# Substitutions in a nanobody modelled against a bacterial DUF6894 protein

One arginine, on a strand of the target, meets three residues of the starting nanobody at once. It belongs to a bacterial DUF6894 domain-containing protein, of which the sequence here may be a single domain. All structures and binding effects below, however believable, are computed and have not been measured.

Target: MPIFFIHSRRGGEIVRDVEGQELPGLEAAQAAATATVRELLADEIKHAKGPTLEAMIIADENGKELMTVRAKDILPEPLK

Starting nanobody (VHH): QVQLQESGGGLVQAGDSLRLSCAASGRRAGNYSMGWFRQAPGKEREFVAGIMWYGGSTHYADFVKGRFTISRDNVKNTVYLQMNSLKPEDTAVYYCAAAKFFVPSEFEAFVQYWGQGTQVTVSS

Here is the predicted structure of the unmutated complex.
Amino acid sequence: MPIFFIHSRRGGEIVRDVEGQELPGLEAAQAAATATVRELLADEIKHAKGPTLEAMIIADENGKELMTVRAKDILPEPLK
Amino acid sequence: QVQLQESGGGLVQAGDSLRLSCAASGRRAGNYSMGWFRQAPGKEREFVAGIMWYGGSTHYADFVKGRFTISRDNVKNTVYLQMNSLKPEDTAVYYCAAAKFFVPSEFEAFVQYWGQGTQVTVSS
Repeated sequence: MPIFFIHSRRGGEIVRDVEGQELPGLEAAQAAATATVRELLADEIKHAKGPTLEAMIIADENGKELMTVRAKDILPEPLK
Repeated sequence: QVQLQESGGGLVQAGDSLRLSCAASGRRAGNYSMGWFRQAPGKEREFVAGIMWYGGSTHYADFVKGRFTISRDNVKNTVYLQMNSLKPEDTAVYYCAAAKFFVPSEFEAFVQYWGQGTQVTVSS
């Protein structure tokens, strides 16, 4: 299975994933990141404060950024 | 690396309460959602509860709803499972788990680190 690196943007800083994680593909990584961001947004509704997580950045093992899932947005389906 | 150390397991009687602790160590330990799983002899490991690393969102398996409470201390990077009204069927090894994603319905699939487990035995 391919390895993806999942970086986080928090308070304007990038917290880098140096270990990576094996996932079946980009679609699986995107679905997991989207679900995680949705949970953060739901929690924000319950509490009066904004989230500390701004985005999850999915990169490949070569450091290429493949996709960014932002807290402000629900990313559309990947375009071909 | 993240290391997880469970504690607080033991032998108790039905109706008793017990609090499990999971201390997470490592420079990036605060970047992980945390959860508890359990495995009884001869059964598959099953999700018990999970908590998001920020924001405090929680999720519980249906069988523990109302009896167990997950919480965390973000300063100590420690997650707790308060277990009330324990039953003999709660007897299991309880494992702490850490994942970068928080996907409640599939949390186990994204676990990157597991603890060694702590035994909880509930006698009738």

Numbering runs sequentially along each chain, without an antibody scheme. The arginine is target Arg10, contacted from the binder's CDR1 and CDR2. CDR2 also lies along a target helix at Glu39, Leu40 and Asp43. CDR3 covers a hydrophobic patch around target Ile6, Ala32 and Met56 and reaches the loop from Asp17 to Gln21.

Every substitution is in the binder. Each mutant is built on and compared with the reference, the best design so far, initially the starting nanobody.

## Mutant 1

p.Phe101Tyr + p.Tyr113Arg is inferior to the reference by the score. In CDR3, Phe101 rests against target Ile6, Ala32, Ala33 and Met56, while Tyr113 hydrogen-bonds to target Glu19. A hydroxyl may be costly in that nonpolar patch, whereas arginine could in principle pair with the glutamate. The mutant has no reliable pose to test either idea and is dropped.

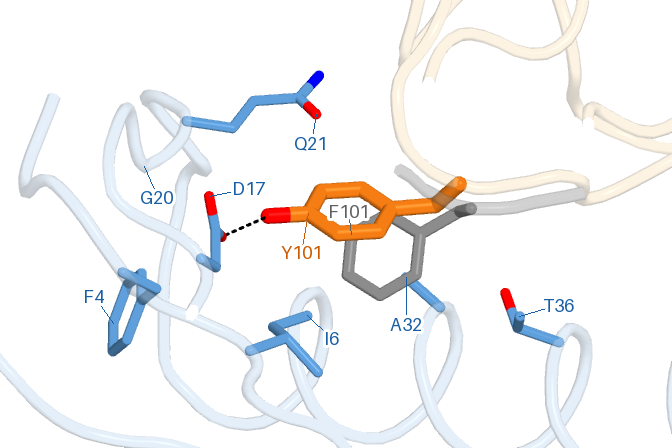
The p.Phe101Tyr site with target Ile6, Asp17, Gln21 and Ala32; in close-ups the old side chain is gray, the new one orange and target residues blue. In every panel, a dashed line is a polar contact in that particular model; the discussion ignores those that don't recur across predictions.

## Mutant 2

p.Gly30Ser + p.Tyr54Trp scores about level with the reference. Gly30 in CDR1 only grazes target Arg10, and serine finds no lasting partner. In CDR2, Trp54 gives up the tyrosine's hydrogen bond to Arg10 but still lies against it and reaches target Val15 and Leu53. Added nonpolar contact may offset the lost bond. The reference stays.

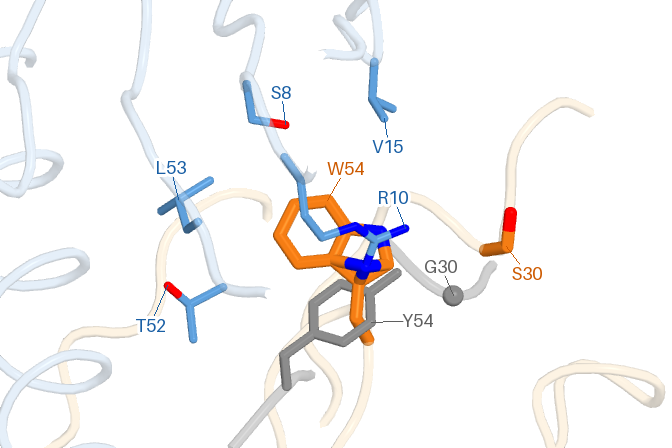
p.Tyr54Trp and p.Gly30Ser with target Arg10, Val15 and Leu53.

## Mutant 3

p.Gly30Lys + p.Phe102Leu is predicted to diminish binding. Phe102 in CDR3 lies on target Glu39, and its backbone hydrogen-bonds to target Thr36. Leucine could keep that bond but offers no flat ring, and Lys30 would bring positive charge near target Arg10. Both explanations are conjecture, since no dependable complex emerges, and neither substitution is kept.

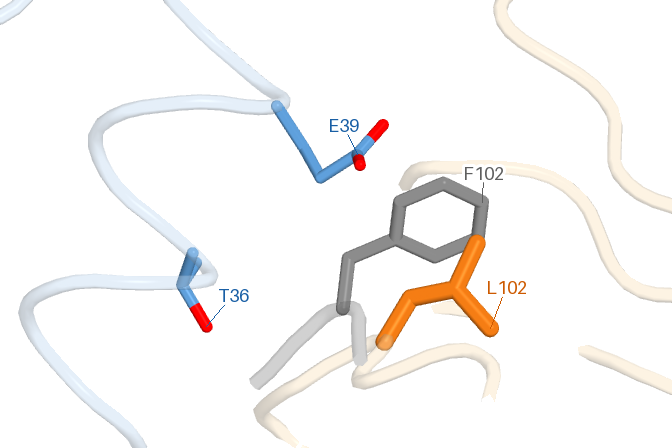
p.Phe102Leu beside target Thr36 and Glu39.

## Mutant 4

With p.Arg28Phe + p.Phe102Lys, the mutant scores below the reference. Arg28 in CDR1 has only a glancing contact with target Arg16. Lysine at 102 might seem a match for target Glu39, but the placement on the target becomes uncertain. Together with mutant 3, this suggests that the position needs a ring more than a charge. The pair is discarded.

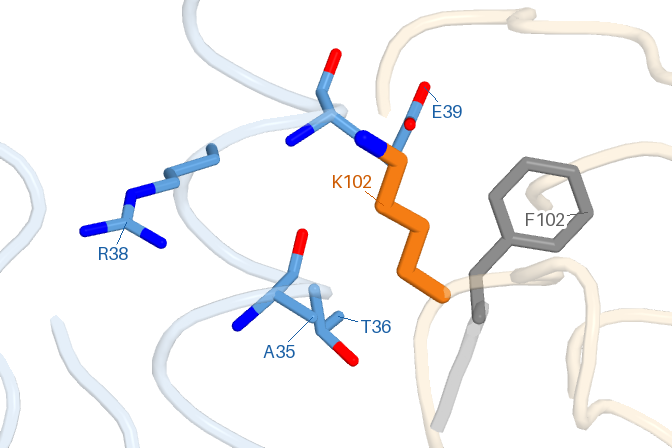
p.Phe102Lys, laid onto the earlier design's pose, with target Thr36, Arg38 and Glu39.

## Mutant 5

p.Tyr32His + p.Gly56His comes out far ahead in the prediction. Gly56 in CDR2 scarcely reaches target Asp43, whereas His56 sits against target Asp43, His47 and Lys49 and hydrogen-bonds to the lysine. An imidazole can both donate and accept hydrogen bonds, which suits this polar end of the helix. In CDR1, the tyrosine's faint contact with target Glu19 gives way to no stable contact for His32.

His56 therefore looks the likelier source of the gain, although it is not tested alone. Both histidines enter the new reference.

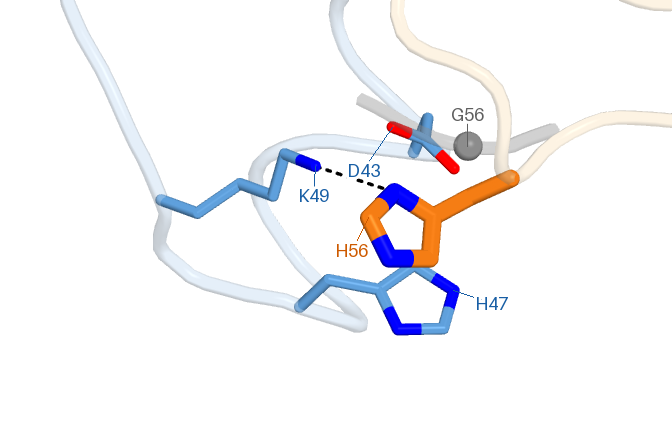
p.Gly56His with target Asp43, His47 and Lys49.

## Mutant 6

p.Phe101Leu + p.Phe110Leu falls behind the reference in the prediction. Leu101 keeps target Ile6, Ala32 and Ala33 and adds Thr36, but loses Leu23 and Met56. Leu110, also in CDR3, retains the backbone hydrogen bond to target Gln21 while losing Leu23 and Ala32. The smaller side chains apparently underfill the hydrophobic patch, despite some new contacts from CDR2. Both phenylalanines stay.

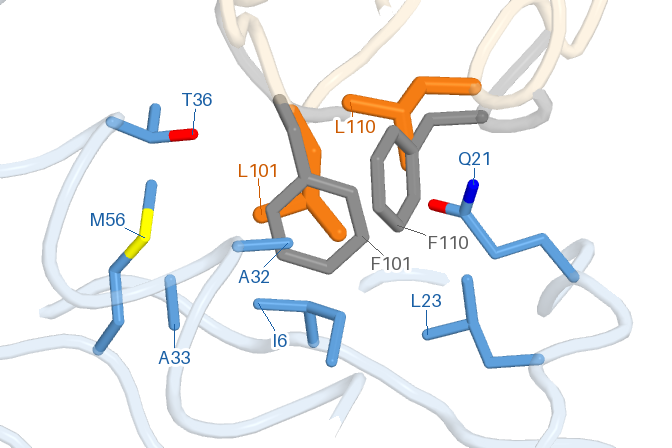
p.Phe101Leu and p.Phe110Leu with target Ile6, Leu23, Ala32 and Met56.

## Mutant 7

p.Lys100Asn + p.Phe110Ser is far inferior by the score. Lys100 in CDR3 runs along target Ile6 and Asp17, and Phe110 covers target Leu23 and Ala32. Short polar replacements would remove a positive charge near the aspartate and much of the nonpolar cover. That is a plausible cause, though the mutant cannot be placed with confidence. The reference is unchanged.

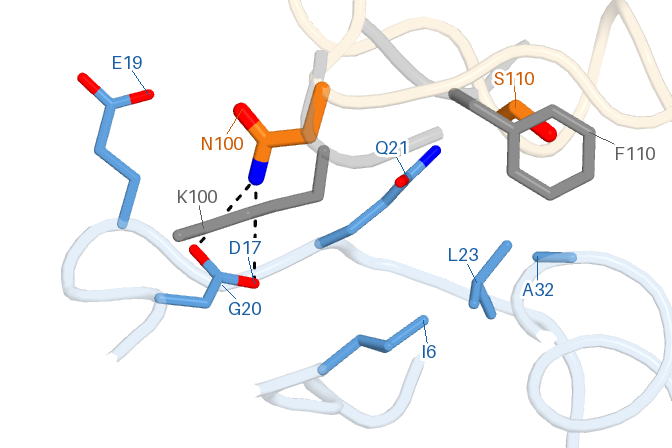
p.Lys100Asn and p.Phe110Ser with target Ile6, Asp17, Leu23 and Ala32.

## Mutant 8

p.Ser57Gly + p.Lys100Arg + p.Tyr113Phe is predicted to boost binding. Arg100 keeps the lysine's contacts with target Ile6 and Asp17 and adds a salt bridge to Asp17, perhaps because its broad guanidinium meets the carboxylate more readily. In CDR2, the serine's hydrogen bond to target Glu39 is replaced by one from the Gly57 backbone to target Asp43. Phe113 still rests on target Glu19 without the tyrosine's hydrogen bond.

The salt bridge is an attractive explanation, but the three effects cannot be separated. All three substitutions are carried forward.

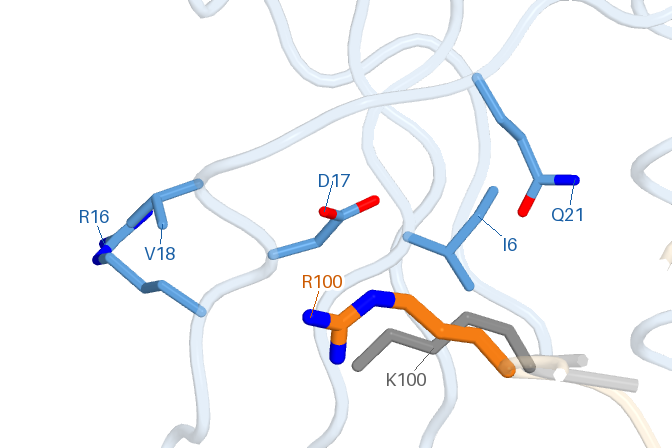
p.Lys100Arg with target Ile6, Asp17 and Gln21.

## Mutant 9

p.Arg28Ile + p.Phe102Trp is superior to the reference by the score. Neither side chain at 28 holds a steady contact, and Trp102 meets target Thr36 and Glu39 just as phenylalanine does, so the direct contacts do not explain the gain.

Elsewhere, binder His32 now hydrogen-bonds to target Arg10 and touches Thr36 and Leu40, while binder Trp53 releases target Leu40 and Leu53. The larger ring at 102 may help rearrange the neighbouring loops, though Ile28 could also contribute. This mutant becomes the reference.

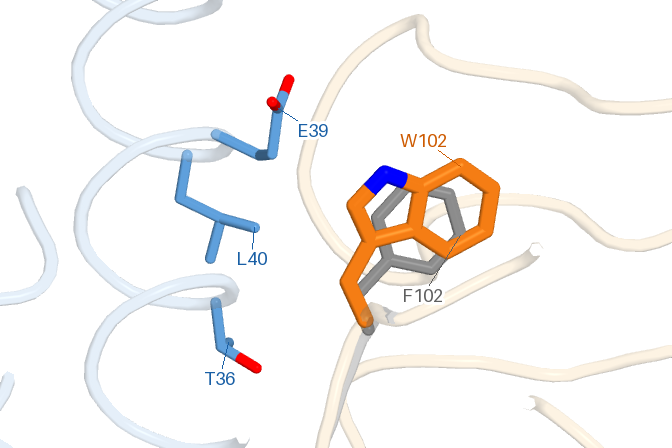
p.Phe102Trp with target Thr36, Glu39 and Leu40.

## Mutant 10

p.Phe101Pro + p.Phe110Met + p.Phe113Gly scores far below the reference. It removes three CDR3 rings, two from the hydrophobic patch and one from target Glu19. Proline also restricts the backbone next to Trp102, which bonds to target Thr36. Lost packing and an altered loop shape are both possible causes, but there is no trustworthy pose to inspect. None of the three is retained.

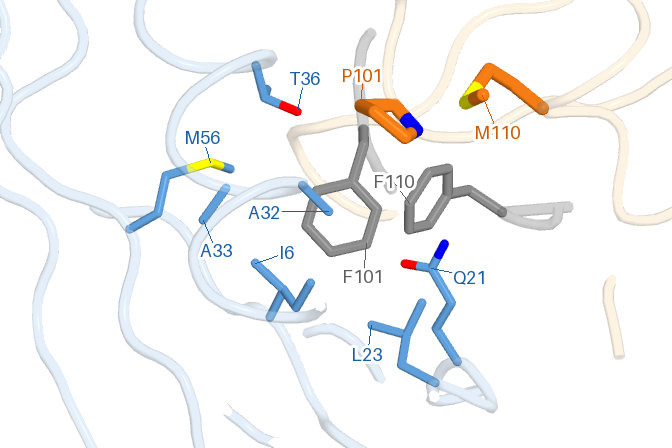
p.Phe101Pro and p.Phe110Met with target Ile6, Leu23, Ala32 and Met56.

## Mutant 11

For p.Gly30Ile + p.Gly55Asn + p.Phe101Leu, the prediction is greatly diminished binding. Gly30 brushes target Ser8 and Val15, and isoleucine gains no firm contact there. Asn55 in CDR2 improves on a marginal touch, hydrogen-bonding to target Asp43 and the Leu40 backbone. However, Leu101 again misses target Leu23, and binder His32 loses target Arg10, Thr36 and Leu40. The new polar bonds seem unable to repay those losses, and the reference stands.

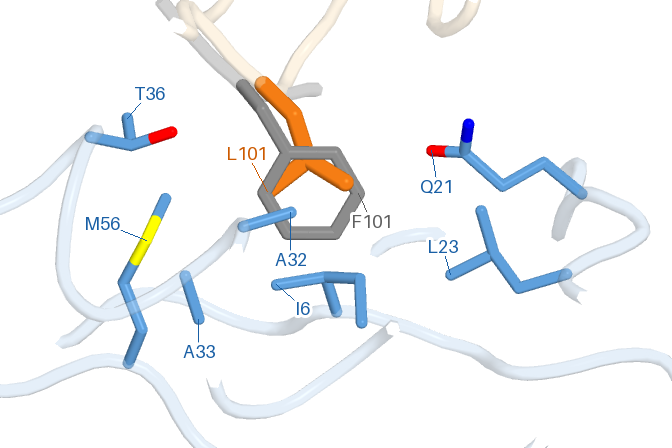
p.Phe101Leu with target Ile6, Leu23, Ala32, Ala33 and Met56.

## Mutant 12

p.Gly55Ala + p.Phe101Tyr lands far behind in the prediction. As in mutant 1, tyrosine at 101 coincides with an unresolved binding mode, consistent with a hydroxyl fitting poorly among target Ile6, Leu23 and Met56. Gly55, at the fringe of target Asp43, may also allow a CDR2 turn that alanine strains. Neither substitution is adopted.

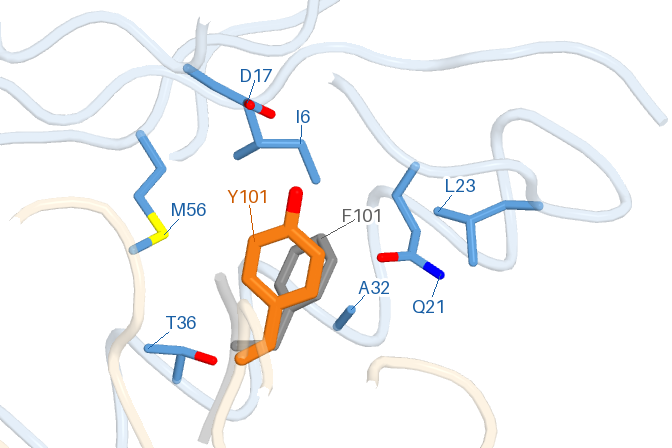
p.Phe101Tyr with target Ile6, Leu23, Ala32 and Met56.

## Mutant 13

p.Arg100Ser + p.Gln112Ile is predicted to diminish binding sharply. Ser100 hydrogen-bonds to target Gln21 but gives up target Ile6 and the Asp17 salt bridge. In CDR3, Gln112 hydrogen-bonds to target Asp17 and the Gly20 backbone, while isoleucine merely leans on Gln21. The acidic loop thus loses its main polar partners, a likely cause of the decline. Binder His32 also loses target Arg10 and Leu40. The mutant is set aside.

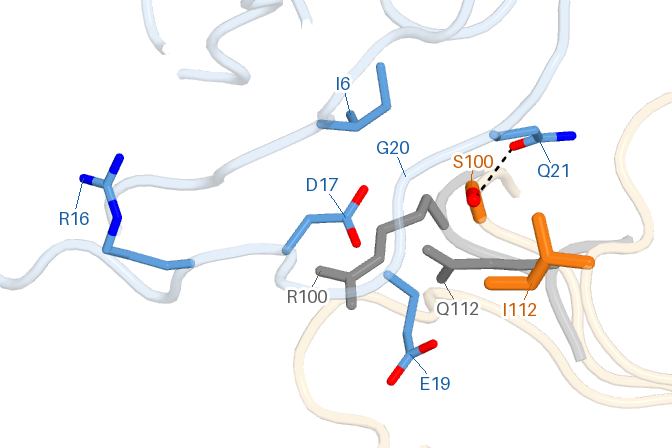
p.Arg100Ser and p.Gln112Ile with target Ile6, Asp17, Gly20 and Gln21.

## Mutant 14

By the score, p.Gly55Arg + p.Arg100Pro + p.Gln112Met is far inferior. Proline and methionine cannot reproduce the salt bridge and hydrogen bonds to target Asp17. Arg55 could in principle reach target Asp43, but this third replacement of Gly55 rescues nothing. With the pose in doubt, the loss cannot be apportioned, and the reference holds.

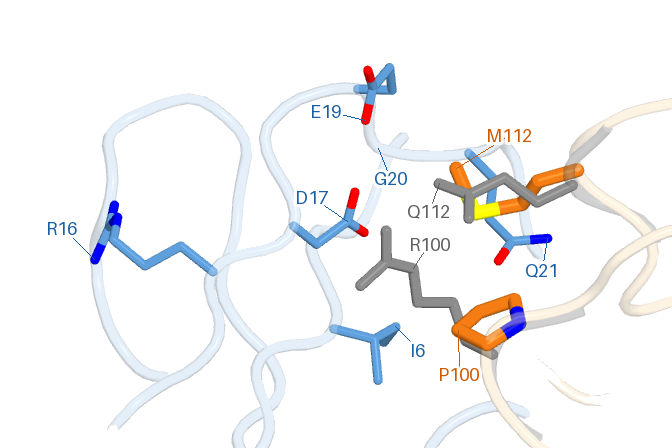
p.Arg100Pro and p.Gln112Met, laid onto the earlier design's pose, with target Ile6, Asp17, Gly20 and Gln21.

## Mutant 15

p.His32Ile + p.His56Asn + p.Val111Tyr comes out far behind in the prediction. Isoleucine cannot make the His32 hydrogen bond to target Arg10. His56 now both packs against and hydrogen-bonds to target Asp43 and His47, and asparagine, though polar, offers less reach and surface. Tyr111 adds bulk in CDR3 where valine just skims target Gln21. Any of these could matter, as no convincing complex is modelled, and all are dropped.

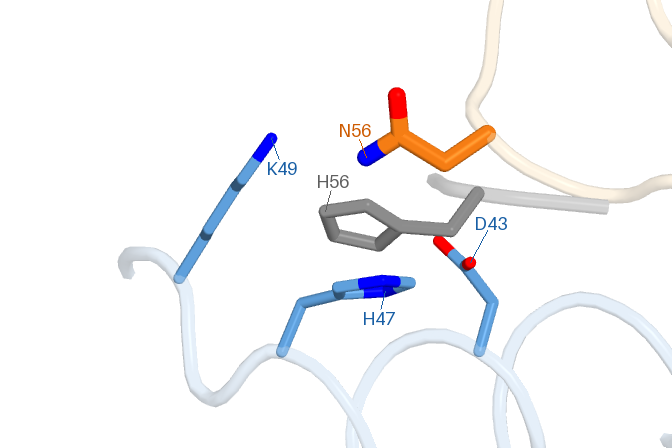
p.His56Asn with target Asp43, His47 and Lys49.

## Mutant 16

p.Phe101Leu + p.Val103Ala scores far below the reference. Leu101 once more falls short of target Leu23, and shortening Val103 in CDR3 removes its contact with target Ala32. Binder His32 loses its target partners, as in mutant 11. Thinner CDR3 packing may loosen the neighbouring CDR1 as well. The reference is kept.

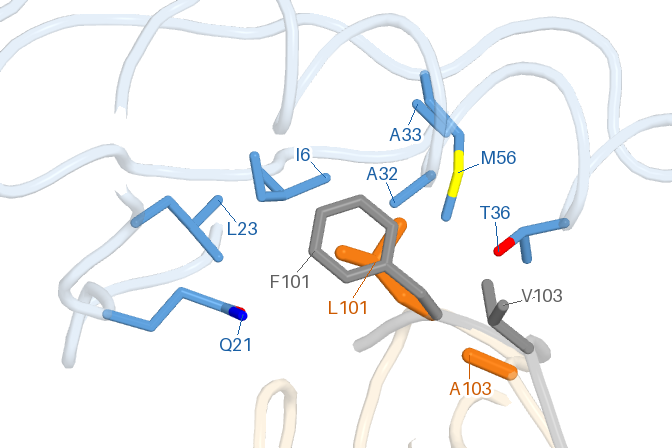
p.Phe101Leu and p.Val103Ala with target Leu23, Ala32, Thr36 and Met56.

## The resulting design

The best design is mutant 9, which scores far above the start and has a confidently predicted interface. It carries p.Arg28Ile + p.Tyr32His + p.Gly56His + p.Ser57Gly + p.Lys100Arg + p.Phe102Trp + p.Tyr113Phe.

Final nanobody: QVQLQESGGGLVQAGDSLRLSCAASGRIAGNHSMGWFRQAPGKEREFVAGIMWYGHGTHYADFVKGRFTISRDNVKNTVYLQMNSLKPEDTAVYYCAAARFWVPSEFEAFVQFWGQGTQVTVSS

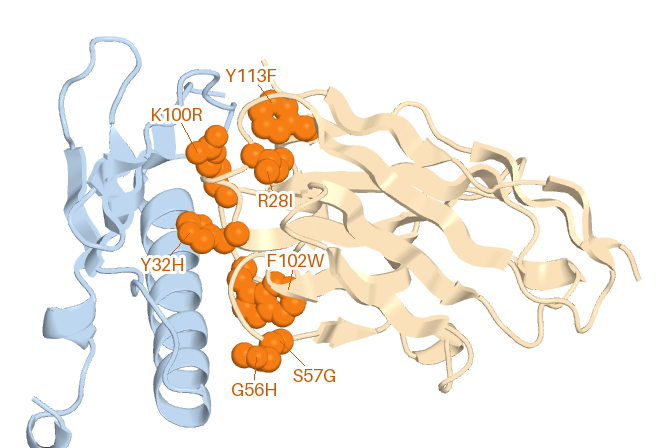
The whole final complex, target pale blue and binder pale orange, with side chains that differ from the start as orange spheres.

## What this target wants from a binder

The predictions favor a nonpolar CDR3 core, with binder Phe101, Val103 and Phe110 covering target Ile6, Leu23, Ala32, Ala33 and Met56. Beside it they favor an aromatic ring at 102, tryptophan in the best design, against target Glu39.

Around that core, they favor polar partners with enough reach: binder Arg100 and Gln112 for target Asp17, His56 for target Asp43 and His47, and His32 for target Arg10. Binder Met52 packs on the helix, and rings at 54 and 113 rest on target Arg10 and Glu19, where the tyrosine hydroxyls appear dispensable.

Because substitutions are always tested in groups, the cautions are inferences. The predictions argue against smaller or more polar side chains at 101 and 110, leucine or lysine at 102, removing the charge at 100 or the amide at 112, and replacing Gly55.